Client: What is the starting design, and how does it sit on its target?

The target is a bacterial CRM domain-containing protein: MSTDPKHSAGLKGFQRTWLRGRAHPLKQVVQVGQGGVTDQVIEAVNAALLAHELIKVRLMRPDDKRGTANAVALRAGAELCGLVGHTAILYRAHPEKPKIVLPQKKEDATPD

The binder is a nanobody, numbered sequentially along its chain: QVQLVETGGGLVQPGGSLRLSCAASGFAIRSYFMYWARQVPGKGLEWVSYIYVGGRTYYQDSVKGRFTISRDNAKSTVYLQMNSLKPEDTAVYYCATYSYDFEDNSPKKSWGQGTQVTVSS

The two are predicted to dock like this:
């Protein structure tokens, strides 16, 4: 309705924490293999984000796991919510039909 | 280094057309999420159109059917074709890719300098 900062601005810290908690039971849906961050990987990430908005991406034996996770997020236009072991947690609201409703205030975010 | 330069703005009458161009350097545009945003006078920054890796596009409701985002990967250029322009389309238009948040470990948006579009009689 008004300009939505979720598409052009970063998540607040409590929102990242909330999303990480929500991601806990999810399965990994995309892998970044020995070929690294290819266009095909980013296309798969994009499709998964459009379908689920919050996803886990497995990083297979990364030389630099944080750099790899950041590159995936940057190229897909997604927020990196966390990196747990070799799993990157990515979030991107669907531009037309968002499903996940982010907490707007810290008190609206449920503690673990 | 990432650089984005918008051109093609100007003064146009209602119902007119403009084509904005965003020349990009320092990266392969086909490999990145790219978008147009606009700063409307007296209001905040709002998204206009997205183009994702793989070519899928989305538009803000107020511009659907009138605006078309596209890119030419060989020329490293993203376009916004704007038809049936209205006074409410008056804004500074920015071409952008994702950037780091002002906090560590977050991507930031990279923006061009912007190009003014004025729709007025």
């Amino acid at each position: 309705m008004s300009t939505d900062p979720k598409h052009s601005a970063g998540l607040k810290g409590f929102q990242r924490t909330w999303l990480r908690g929500r991601a806990h039971p999810l399965k990994q849906v995309v892998q970044v293999g020995q070929g690294g961050v290819t266009d095909q990987v980013i296309e798969a990430v994009n499709a998964a984000l459009l379908a689920h908005e919050l996803i886990k991406v497995r990083l297979m034996r990364p030389d630099d796991k944080r750099g790899t996770a950041n590159a995936v997020a940057l190229r897909a236009g997604a927020e990196l919510c966390g990196l747990v072991g070799h799993t990157a947690i990515l979030y991107r609201a669907h531009p037309e039909k968002p499903k996940i409703v982010l907490p707007q205030k810290k008190e609206d975010a449920t503690p673990d | 280094q990432v650089q984005l330069v918008e051109t093609g703005g100007g003064l146009v009458q209602p119902g007119g057309s403009l084509r904005l161009s965003c020349a990009a350097s320092g990266f392969a545009i086909r490999s990145y999420f790219m978008y147009w945003a606009r700063q409307v006078p007296g209001k905040g920054l709002e998204w206009v159109s997205y183009i994702y890796v793989g070519g899928r596009t989305y538009y803000q409701d107020s511009v659907k059917g009138r605006f078309t985002i596209s890119r030419d990967n060989a020329k490293s250029t993203v376009y916004l074709q704007m038809n049936s322009l209205k006074p409410e389309d008056t804004a500074v238009y920015y071409c952008a890719t994702y950037s780091y948040d002002f906090e560590d470990n977050s991507p930031k948006k990279s923006w061009g300098q912007g190009t003014q579009v004025t729709v007025s009689s």

Consultant: The structures and changes in binding are all computed, never measured. In CDR1, R30 and S31 engage target D39, while Y32 and F33 lie against target L74 to G77. CDR2 covers the target's helical face from I42 to L50 and the loop around P95. In CDR3, Y98 reaches target E79.

Client: Does the Y35S, G54Y variant gain or lose affinity?

Consultant: It is predicted to lose a great deal. Binder Y35 has no steady target contact, G54 only grazes target E43, and the variant finds no reliable pose. A tyrosine may not fit where glycine sits, or losing the ring at 35 may unsettle the nanobody.

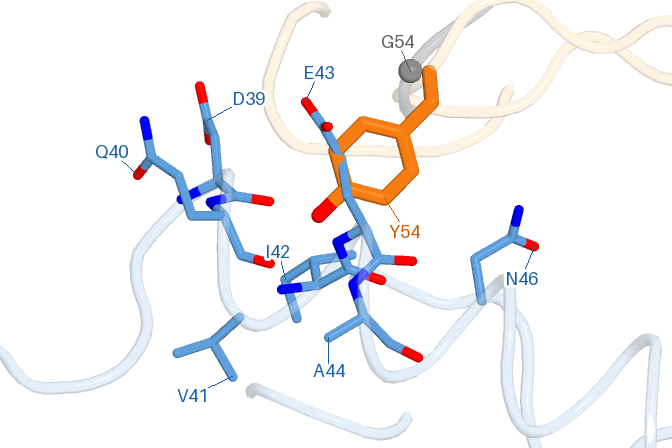
G54Y near target E43, overlaid on the parent's pose, with the old side chain gray, the new one orange and target residues blue. The close-ups each come from a single predicted structure, whose polar contacts are dashed; the discussion ignores those that don't recur across predictions.

Client: Suppose R30H and Y98K are introduced. What happens?

Consultant: Binding would likely improve, and this variant becomes the parent. Binder H30 gives up arginine's salt bridge and only brushes target D39. K98 turns tyrosine's hydrogen bond with target E79 into a salt bridge and hydrogen-bonds to the backbone of A78. A positive charge beside that glutamate plausibly helps, though neither replacement is tested alone.

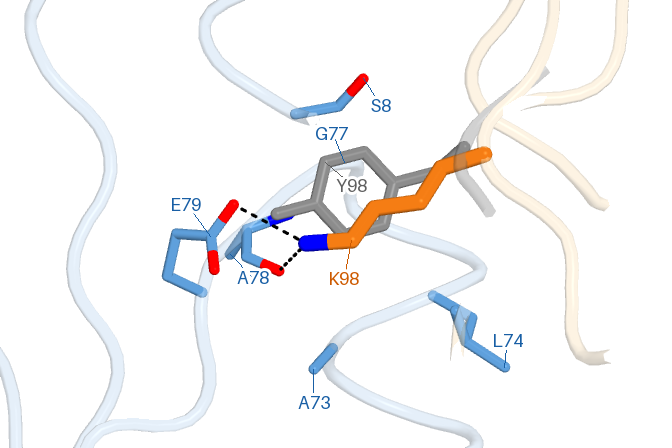
Y98K with target G77, A78 and E79.

Client: Do Y52D and R56Y improve affinity?

Consultant: No, predicted affinity drops sharply. In the parent, binder Y52 rests against target N46 and R92, and R56 against L50; the variant has no dependable pose. Aspartate might seem to suit R92, but it probably cannot cover the surface that a ring does.

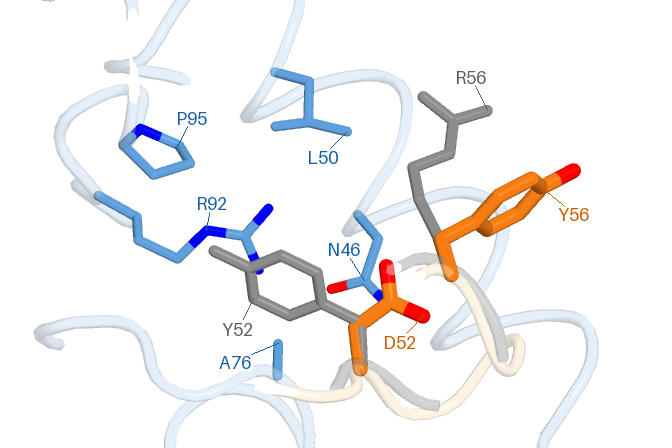
Y52D and R56Y near target N46, L50 and R92, overlaid on the parent's pose.

Client: What is the expected effect of Y32H and Y52L?

Consultant: They are expected to diminish binding greatly. The pose shifts, and binder H32 keeps the contact with target R75 while adding L74. L52 still meets target N46 but loses R92, which suggests leucine lacks the reach to span both.

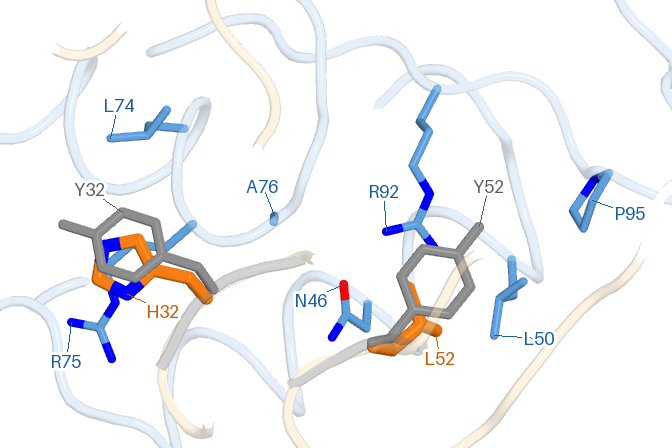
Y52L and Y32H with target N46, L74, R75 and R92.

Client: Do R56L, Y59R and Y100Q give better affinity than the parent has?

Consultant: Yes, better predicted affinity, so all three carry forward in the new parent. Binder 56 goes from resting on target L50 to skimming N46 and L50. Position 59 grazes target E96 either way, and 100 leaves target L74 for a faint touch on S8. These lighter contacts don't explain the gain.

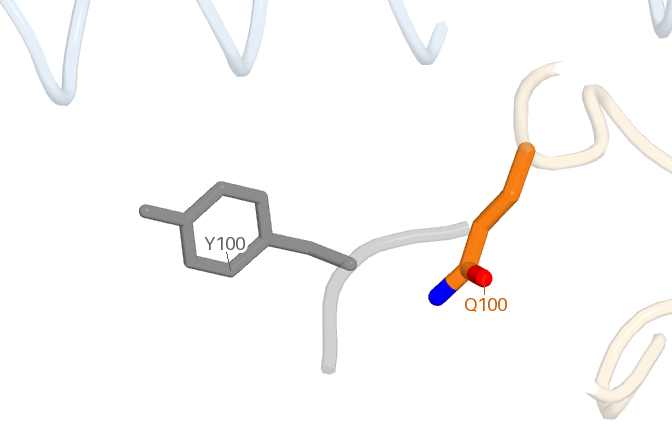
Y100Q, with the old binder overlaid on the new pose and no target residue near enough to draw.

Client: What follows from F33H, G54K and D101V?

Consultant: Decline, predicted to be steep, with no credible pose. In the parent, binder F33 lies on target A76 and G77 and makes a backbone-to-backbone hydrogen bond with R75. G54 and D101 hardly reach the target. Polar histidine may suit that small, nonpolar patch poorly, though losing the glycine could also matter.

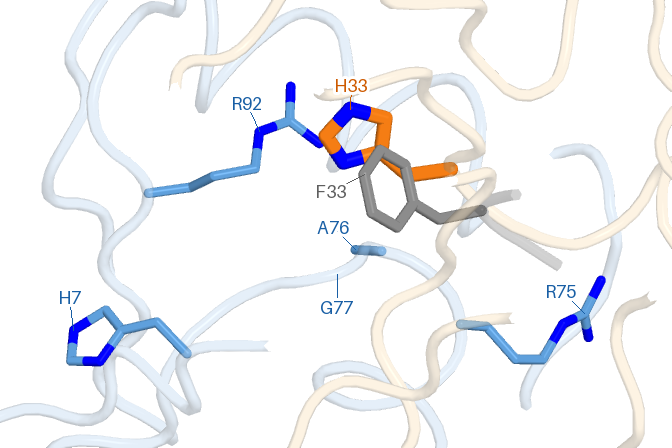
F33H with target R75, A76 and G77.

Client: Is affinity gained or lost with F33W, Y58E and S99G?

Consultant: Much is lost in the prediction, and the binder fails to settle. Tryptophan may be too large for F33's place on target A76 and G77. Binder Y58 spans target L50, H94, P95 and E96, so glutamate there removes a broad ring and could repel E96. S99 only skims target H7 and S8.

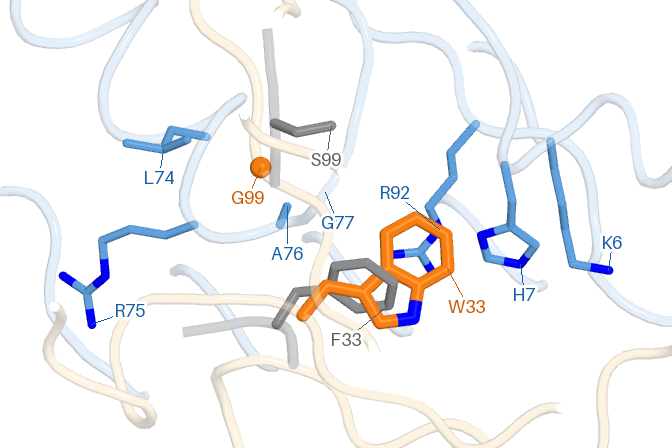
F33W and S99G with target H7 and R75 to G77.

Client: What would Y35R and Y52W do?

Consultant: Binding would probably weaken severely; no convincing pose emerges. In this parent, binder Y35 leans on target K6, where arginine would bring like charges together. Tryptophan keeps an aromatic ring at 52 but may fit poorly against target N46 and R92.

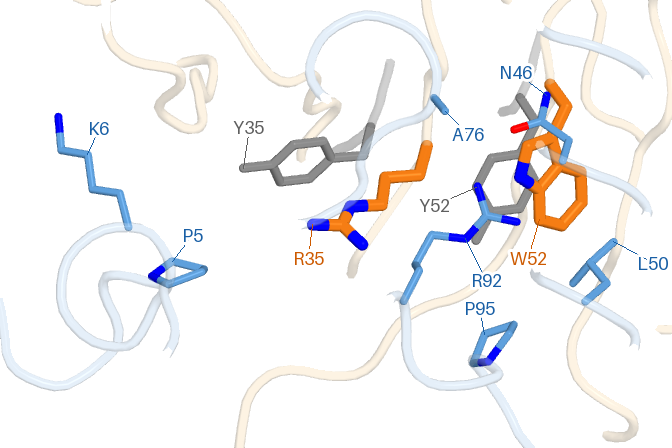
Y52W and Y35R with target K6, N46 and R92.

Client: Does affinity improve with S31Y, Y32L and F102T?

Consultant: No, computed affinity falls far, leaving no trustworthy pose. Binder S31 hydrogen-bonds to target D39 and, through a backbone bond, to R75, while Y32 covers L74 and R75. F102 has no lasting contact, so I suspect the disturbance to CDR1.

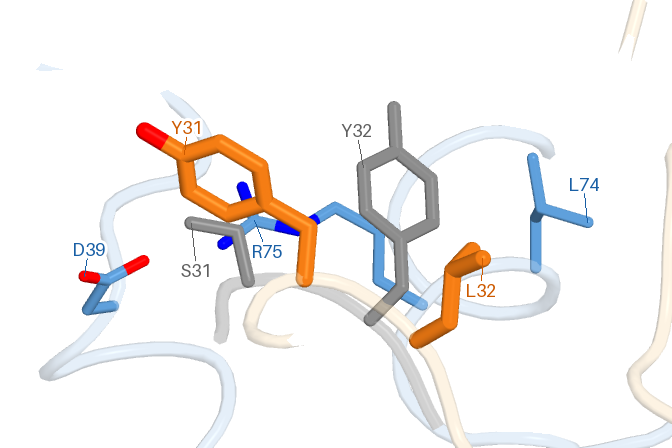
S31Y and Y32L with target D39, L74 and R75.

Client: What should I expect from Y35D, Y52Q and S99N?

Consultant: Expect greatly diminished binding, with no well-defined pose. Aspartate at binder 35 could in principle pair with target K6, but the variant removes both the ring beside K6 and the one against N46 and R92. That probably outweighs any change to S99's faint contacts.

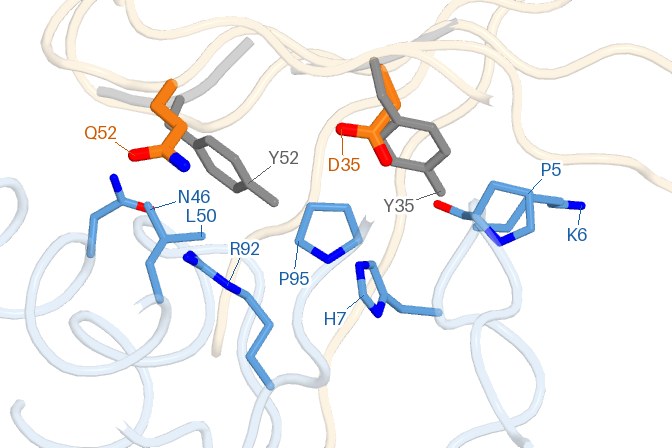
Y52Q and Y35D near target K6, N46 and R92, overlaid on the parent's pose.

Client: Do V53I and D101S give better affinity?

Consultant: No, far poorer predicted affinity. Binder 53 moves from target D39 and I42 to I42 and E43. Position 101 trades light touches on target S8 and A9 for one on N70, and binder H30 gains a hydrogen bond to target D39. The site at 53 may be tight, but these contacts don't account for so large a loss.

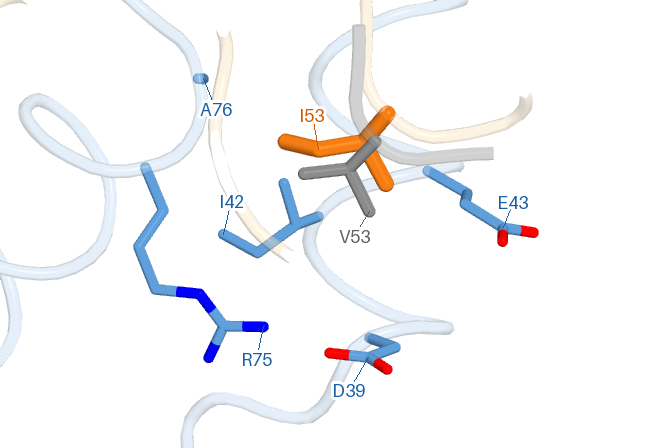
V53I with target D39, I42 and E43.

Client: Briefly, what is the consequence of H30Y, S31H and F102H?

Consultant: Essentially none is predicted, and the parent stays. Binder H31 keeps serine's hydrogen bonds to target D39 and R75, position 30 still just brushes D39, and 102 still has no steady partner. The pose shifts and binder W111 leaves target K6. Preserving the bonds at 31 may be why the variant holds up.

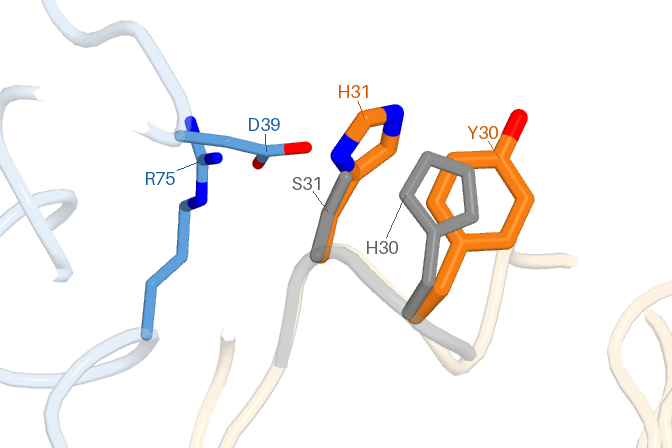
S31H and H30Y with target D39 and R75.

Client: Does the H30R, S31Y, Y32N variant gain or lose?

Consultant: It loses heavily in the model and has no reliable pose. Binder R30 could restore the salt bridge to target D39, but S31's hydrogen bonds and Y32's cover over target L74 and R75 are both at risk. Both variants with Y31 also replace Y32, so those effects can't be separated.

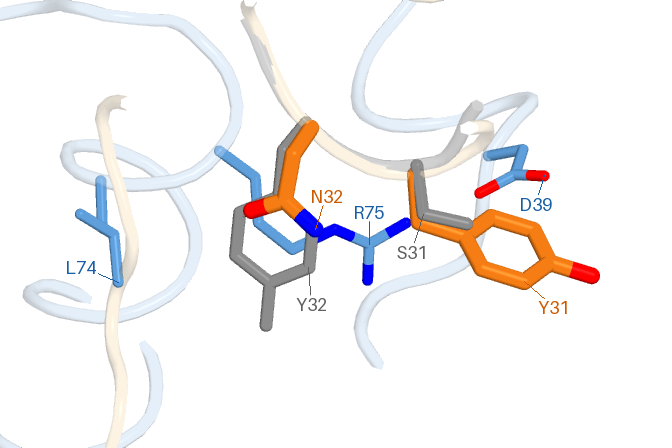
S31Y and Y32N near target D39, L74 and R75, overlaid on the parent's pose.

Client: Suppose the replacements are Y50T, V53Y and K98I?

Consultant: Binding would probably be much weaker, and the pose becomes uncertain. In the parent, binder Y50 rests on target P5 and P95, V53 on D39 and I42, and K98 on L74, G77 and A78. The variant removes a ring that suits prolines, may crowd the helix, and drops a charge near target E79; any of these could be responsible.

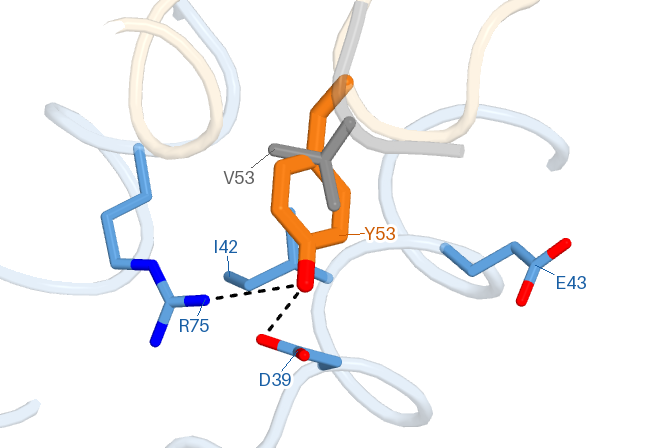
V53Y with target D39, I42 and E43.

Client: Do Y50P and Y52F improve affinity?

Consultant: No, modelled affinity drops a long way. Binder F52 keeps the contacts with target N46 and R92, but P50 loses target P5 and scarcely reaches P95. The pose shifts, and binder K98 regains its hydrogen bond to the backbone of target A78. Proline, which also disrupts strands, seems the likelier cause, though Y52's hydroxyl may matter.

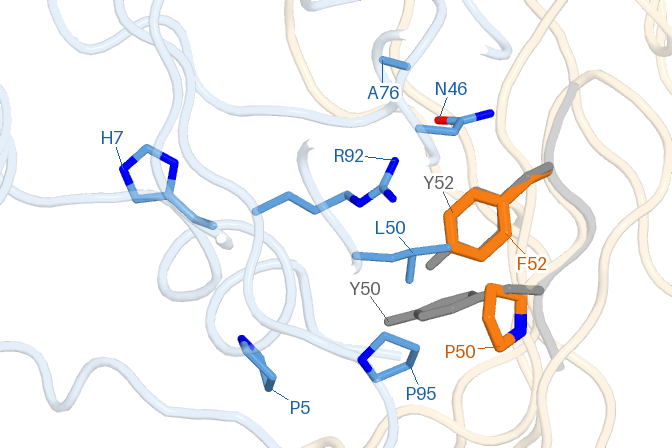
Y52F and Y50P with target P5, N46, R92 and P95.

Client: What is the expected effect of H30R, Y35F and S99R?

Consultant: They are expected to diminish binding. Binder R30 recovers the salt bridge with target D39, but F35 loses target K6, and 99 moves from skimming target H7 and S8 to skimming L74. The pose shifts, and binder Y32 comes off L74. The salt bridge apparently cannot make up for the other changes.

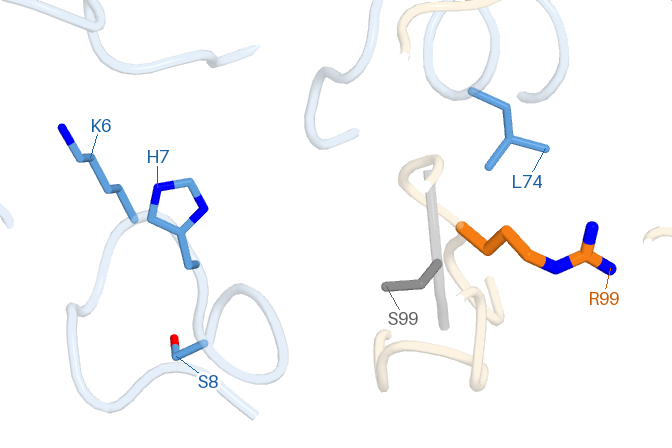
S99R with target H7, S8 and L74.

Client: Which design is best overall?

Consultant: The one carrying R30H, R56L, Y59R, Y98K and Y100Q, with a confidently modelled interface and far better predicted binding than the start.

Its sequence is: QVQLVETGGGLVQPGGSLRLSCAASGFAIHSYFMYWARQVPGKGLEWVSYIYVGGLTYRQDSVKGRFTISRDNAKSTVYLQMNSLKPEDTAVYYCATKSQDFEDNSPKKSWGQGTQVTVSS

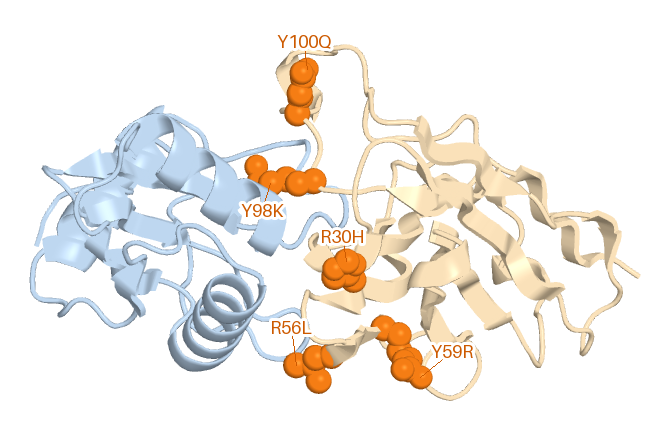
The final complex, target pale blue and binder pale orange, with side chains that differ from the start as orange spheres.

Client: What does this target want from a binder?

Consultant: The predictions favor aromatic side chains over its shallow contacts: binder Y32 and F33 on target L74 to G77, Y52 on N46 and R92, and Y50 and Y58 around P95. Binder Y35 and framework L45 and W111 meet target K6, and W47 adds to the P95 contact.

They also favor a hydrogen-bonding residue, serine or histidine, at binder 31 facing target D39, and compact valine at 53 against target I42. Lysine suits binder 98 beside target L74, G77 and A78, although its salt bridge to E79 does not persist in the final model. Binder 30 needs no salt bridge, and 56 and 100 need only light contact.

The predictions argue against replacing those aromatics, even with other rings, against enlarging binder 53 or 54, and against proline at 50. Every variant combines replacements, so these preferences for single positions remain inferences.